# Side-chain replacements in a minibinder against ribosomal protein uL6

The target was large ribosomal subunit protein uL6.

Target sequence: MSRIGKKPIPVPSSVKVEMKNNTFSAKGPKGELAFSVHPDMKVEFEGSVINVTRPTDSINHRALHGMTRSILANLVTGVSAGFEKSLEIQGIGYKANMQGPTLVMSLGLSHNIEFAKPSGVEIEVKDQRVVTVRGIDKHRVGEIAAKIRAFKPPEPYKGTGIRYSGEQVRRKEGKAGAK

Starting minibinder: EKLTKEEYRFLRNLAEKIYKEFISKTDDKELKDEATIEFADLLEKIKGVDNADELIDKISYYATRLVFLKQ

Co-folded model of the target and the binder:
Amino acid sequence: MSRIGKKPIPVPSSVKVEMKNNTFSAKGPKGELAFSVHPDMKVEFEGSVINVTRPTDSINHRALHGMTRSILANLVTGVSAGFEKSLEIQGIGYKANMQGPTLVMSLGLSHNIEFAKPSGVEIEVKDQRVVTVRGIDKHRVGEIAAKIRAFKPPEPYKGTGIRYSGEQVRRKEGKAGAK
Amino acid sequence: EKLTKEEYRFLRNLAEKIYKEFISKTDDKELKDEATIEFADLLEKIKGVDNADELIDKISYYATRLVFLKQ
């Protein structure tokens, strides 16, 4: 099925993890999160890594194994470095800056775009062109980043607009065939 | 990797169990409503998914969201 469940979860030194009564908790610089782990899953702390193991190779245990590992990894990352998504503004005269809690962008329109920082995230601008969204909630960070990009998505011909860092112009097939 | 029909059903049922457990343990109406809306969205997004890693990732995202809502 999936290779994800067997991969060890690295635990930064800034994060304290604990397993108590099938409840996993992680405490780090950005907060504290807890999750009730299925009792069949074995969570072991070995130095600076967490290993999740399953008792059998049954379909049920393989699915729980992958899910448990994925959730715990997300919690550890969230309370430590957090999640972030970076955007790059491309175009002559295009720029961004923070004015207090508001992201202000000049994108070649008749007016500036003002985007108030939503709760639960932090927004940073570097060199007036790189906008980084950070938070402990991976979904919210991605959602906010997508809203910012949507103000001026990249043009395929001029290359101007707001793109995710590392975003390439690639063919996107909807439901490309599985092998 | 391609999902079997049994694997898909198990994962979908697990997601519903996670949702129902959150609802049963949560008194805040706004949190319940948000969890319900996101569960409905999850069900739409997993329709036709035939890759195990993709399905696990989508369900894990939802479960993680519920953890953040509780905090």

All structures and outcomes below were computed by prediction, and nothing was measured in the laboratory.

## Helix 3 and the surface around target H139

The first variant combined E1R and T64I, and predicted affinity was about the same. Binder position 1, in the terminal loop, made no steady contact with either side chain. In helix 3, T64 had only grazed target I71 and N74, whereas isoleucine packed against N74 and I136, and the pose shifted. The starting design remained the parent sequence, the running best on which each variant was built.

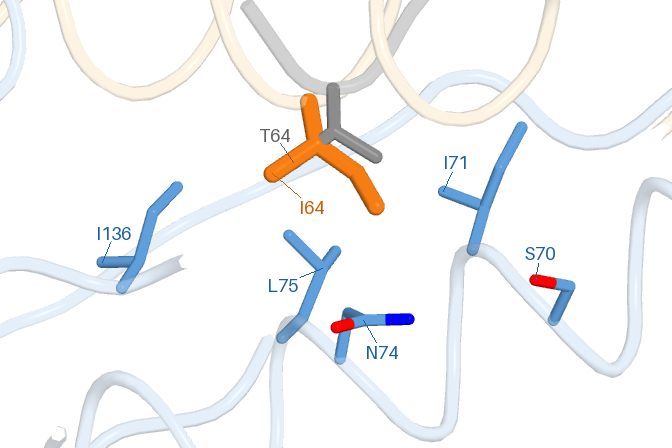
T64I near target I71, N74 and I136, with the old side chain in gray, the new one in orange and target residues in blue. Each close-up shows one of several predicted models, with close polar atoms joined by dashes; the description keeps to bonds found in a majority of the models.

R65Y, also in helix 3, came out level in the prediction and was not kept. Tyrosine retained arginine's packing on target H139 but gave up its salt bridge to D137. That bridge may have contributed little, or a new hydrogen bond from binder E38 to target H139 may have offset its loss.

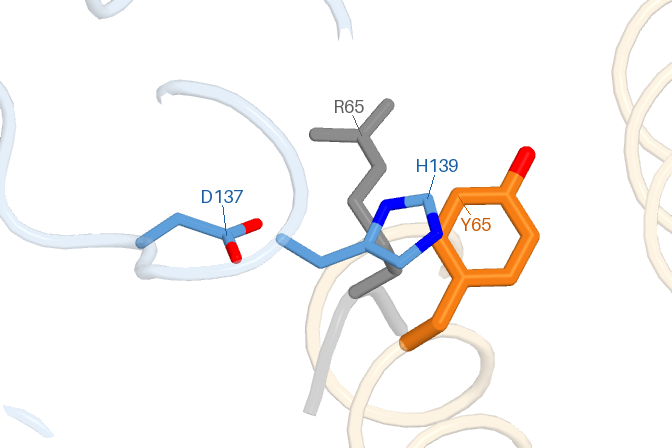
R65Y beside target D137 and H139.

With R65H and F68I together, the modelled interface improved greatly. Histidine exchanged the salt bridge for a hydrogen bond to target D137 and packed on both D137 and H139. Isoleucine met the same target residues as phenylalanine had: L33, I136 and D137. The smaller side chains may have let helix 3 settle closer, since binder A52 and I56 now reached target S2 and I4. Neither replacement could be credited alone, and both entered the parent sequence.

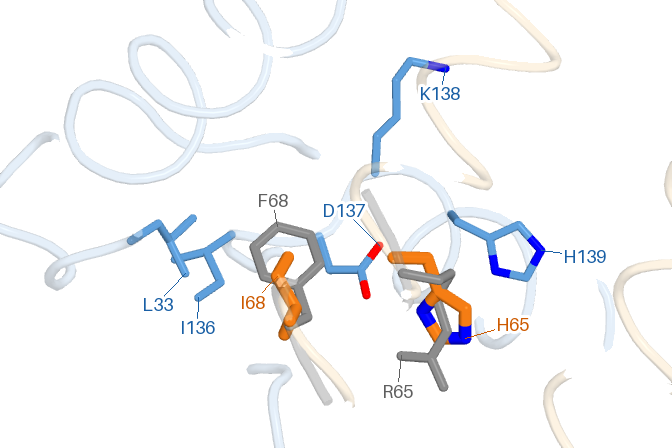
R65H and F68I with target L33, I136, D137 and H139.

E38S, in helix 2, was predicted to bind more tightly and was carried forward. Glutamate had packed on target H139 while lying close to the like charge of E143. The small, neutral serine hydrogen-bonded to H139 and probably relieved that repulsion. Binder E7 also gained a hydrogen bond to the backbone of target M1.

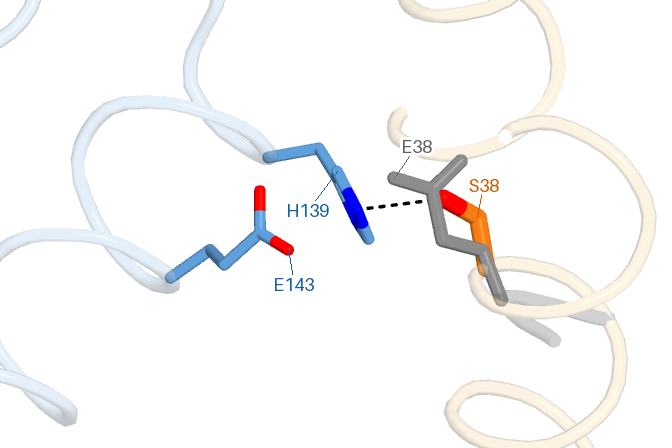
E38S near target H139 and E143.

## Helix 1 and the ends of the interface

L14K, in helix 1, came out behind in the prediction. Leucine had packed on target L64 and M67. Lysine hydrogen-bonded to target N60 and touched A63 and L64, but left M67. The polar contact apparently did not compensate for placing a charge beside this hydrophobic patch.

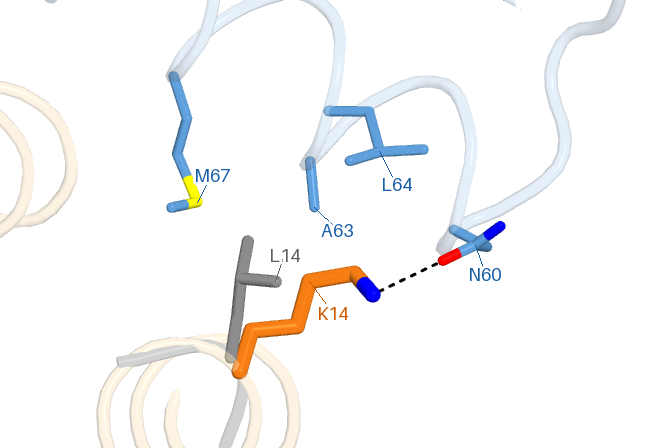
L14K among target N60, A63, L64 and M67.

Pairing E6I with E34M left predicted affinity essentially unchanged, and neither was kept. In helix 1, isoleucine only brushed target I59, on which E6 had packed. In helix 2, methionine removed a negative charge near target E143 but found no steady partner. Both effects may have been small, or they may have cancelled.

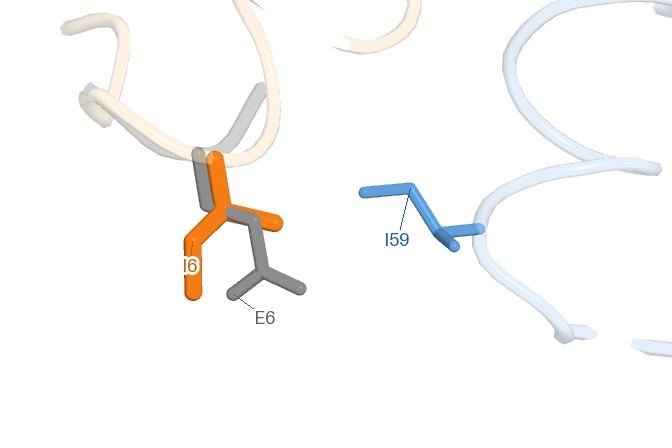
E6I next to target I59.

L14V was predicted to impair binding. Valine preserved the hydrophobic character of the position but lost leucine's packing on target L64 and M67, making no steady contact at all. Taken with L14K, this suggested that the site needed reach as well as a nonpolar surface.

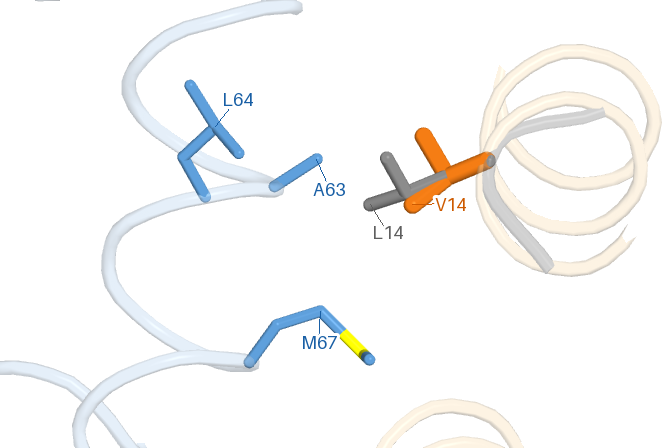
L14V facing target A63, L64 and M67.

When E1S, L14D and A52M were combined, the modelled interface deteriorated sharply. Serine, replacing a glutamate that had skimmed the target's N-terminus, packed on target M1 and hydrogen-bonded to its backbone, while binder E7 lost its hold on that residue. Methionine in helix 3 touched target S2, as alanine had. The short, charged D14 scarcely reached target L64 and M67, making it the likeliest cause given the earlier results there, although it was not tested alone.

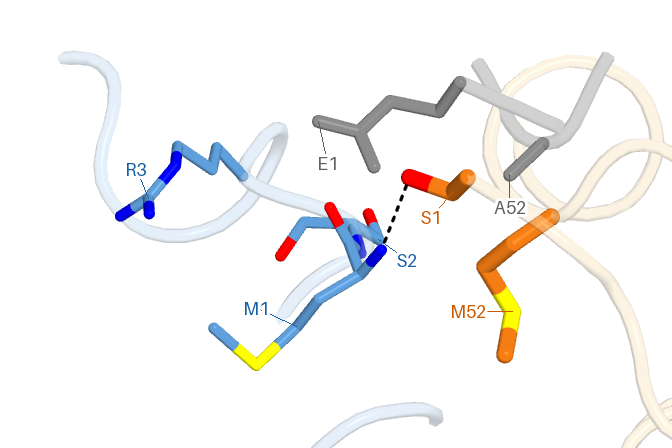
E1S and A52M beside target M1, S2 and R3.

## The central contacts and their periphery

Predicted affinity was far lower for the variant carrying F10Y and S60V. In helix 1, tyrosine kept phenylalanine's contacts with target I59 and N60 but lost A63. In helix 3, S60 had packed on target S70 and hydrogen-bonded to N74. Valine, which has no hydroxyl, lay instead against target I4, G66 and M67, with the binder in a different pose. Either replacement could have disturbed the fit.

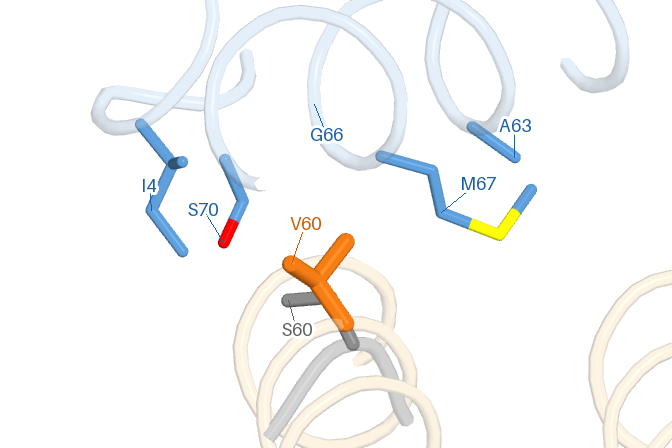
S60V with target I4, G66, M67 and S70, the old binder being laid onto the new pose.

E34Y with Y61D came out far behind in the prediction. Y34 packed on target A146 in place of a glutamate lying near E143. In helix 3, D61 formed a salt bridge with target K138 but surrendered tyrosine's packing on N74 and K138. The pose shifted, and binder E7, S38 and I56 all lost contacts. The new charge pair did not rescue the variant, though the loss could not be assigned to either replacement.

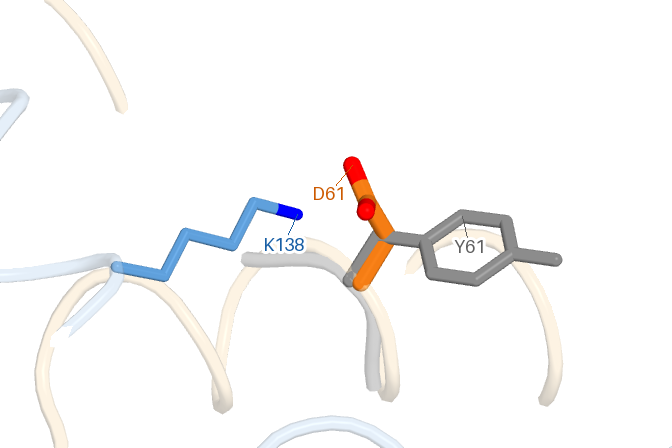
Y61D beside target K138, with the old binder superimposed on the new pose.

T64V made no appreciable difference to predicted binding and was set aside. Threonine had packed on target N74, whereas the similarly sized but nonpolar valine packed on I71 and L75. Binder S60 moved its hydrogen bond from target N74 to S70. One set of contacts seemed to substitute for the other.

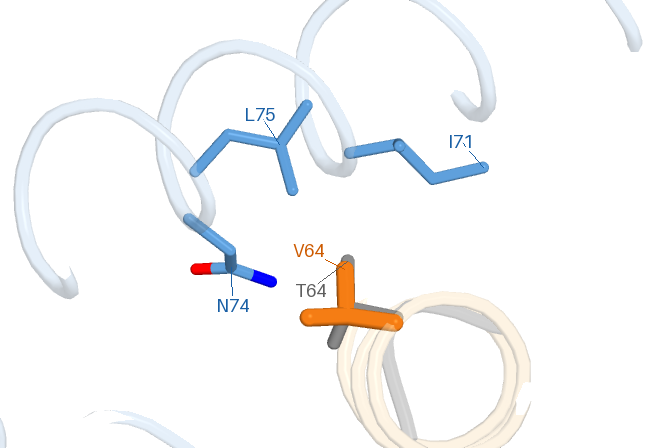
T64V among target I71, N74 and L75.

The helix 3 replacements A52L, A63V and V67I together came out even with the parent sequence in the prediction and were not retained. Leucine lost alanine's contact with target S2, while binder positions 63 and 67 still packed on target I71 and F35, respectively. The added bulk was apparently accommodated without finding new partners.

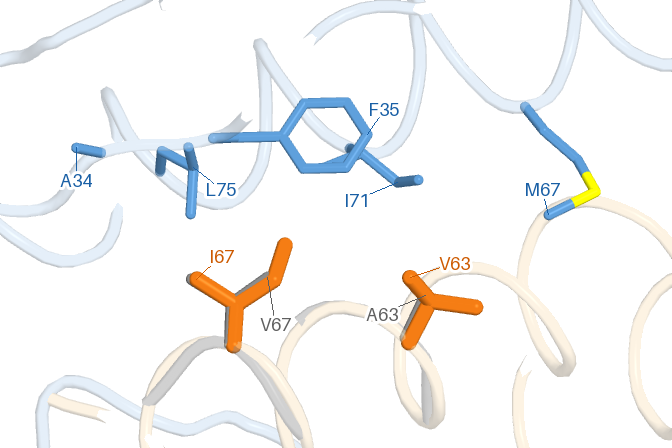
A63V and V67I near target F35, I71 and L75.

## The target's N-terminus and the length of helix 3

With E1M, the modelled interface neither improved nor deteriorated, and the parent sequence stood. Methionine packed on target R3, where glutamate had only grazed M1, S2 and R3. A contact made from a presumably mobile chain end may have been worth little.

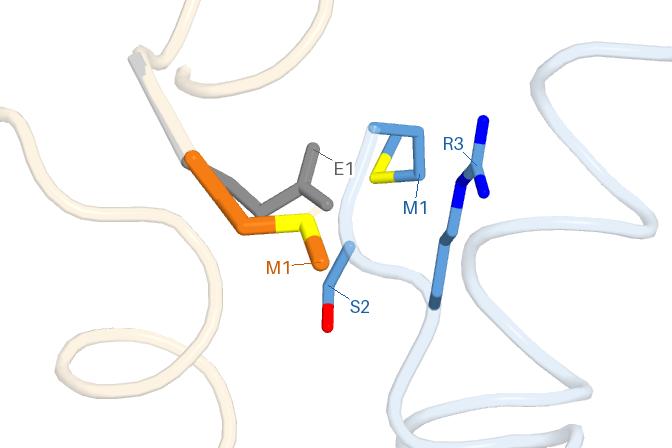
E1M beside target M1, S2 and R3.

The variant with D53E and H65R was predicted to bind much more weakly. The longer E53 traded a hydrogen bond to target S2 for packing on I4. Arginine lost histidine's contacts with target D137 and H139 and lay near the like charge of R140, without recovering the starting design's salt bridge. The hydrogen bonds from binder E7 and S38 also disappeared. Repulsion at position 65 was a plausible cause, but was not isolated.

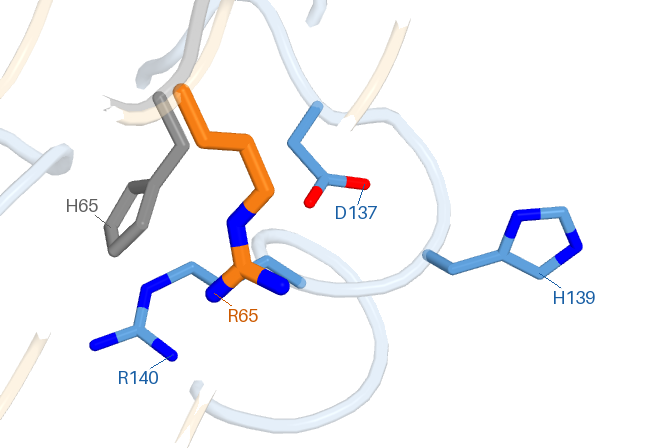
H65R near target D137, H139 and R140.

Combining D53E with Y61I and V67I was predicted to improve binding, and all three were adopted. E53 lost aspartate's hydrogen bond and only lightly touched target S2 and I4. I61 packed on target K138 and H139, where tyrosine had met N74 and K138, and I67 added target L75 to its contact with F35. Binder S60 again switched its hydrogen bond from target N74 to S70. Better nonpolar packing may explain the gain, although no single replacement could be credited. That D53E was tolerated here strengthened the suspicion against H65R.

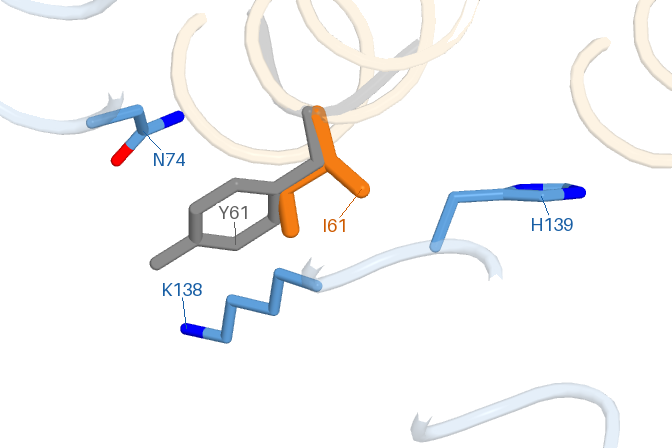
Y61I with target N74, K138 and H139.

## The interface as a whole

The best design carried E38S, D53E, Y61I, R65H, V67I and F68I. It came out far ahead of the starting design in the prediction, and its interface was modelled with confidence.

Final sequence: EKLTKEEYRFLRNLAEKIYKEFISKTDDKELKDEATISFADLLEKIKGVDNAEELIDKISIYATHLIILKQ

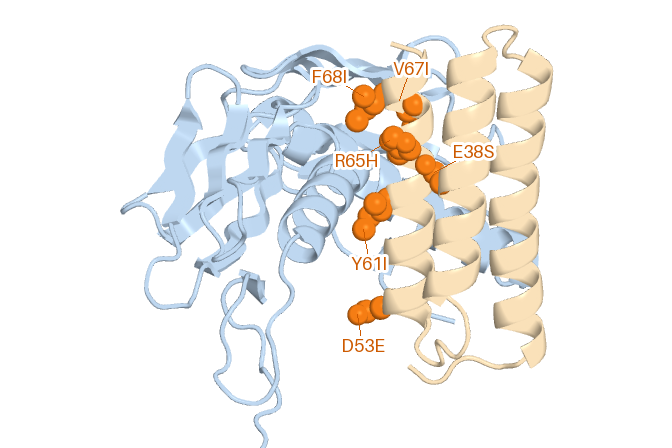
The whole final complex, with the target in pale blue, the binder in pale orange and side chains that differ from the start as orange spheres.

The predictions favored a binder whose helices 1 and 3 covered the target's nonpolar surface. The clearest preference was at binder position 14, where leucine reached target L64 and M67 and shorter or charged side chains fared worse. Binder F10, L11 and I56 packed nearby, and E7 held the target's N-terminus. Isoleucines at binder positions 61, 67 and 68 covered target K138, F35 and I136, respectively, although their support came from combined replacements.

At the polar sites, the predictions favored compact, uncharged hydrogen-bonding residues: binder S38 against target H139 and, less certainly, H65 against D137 and S60 against S70 or N74. They argued against a negative charge at binder position 38, near target E143, and more tentatively against arginine at 65 or aspartate at 61. Extra hydrophobicity at binder positions 1, 6, 52, 63 and 64 brought no predicted benefit in the variants tried.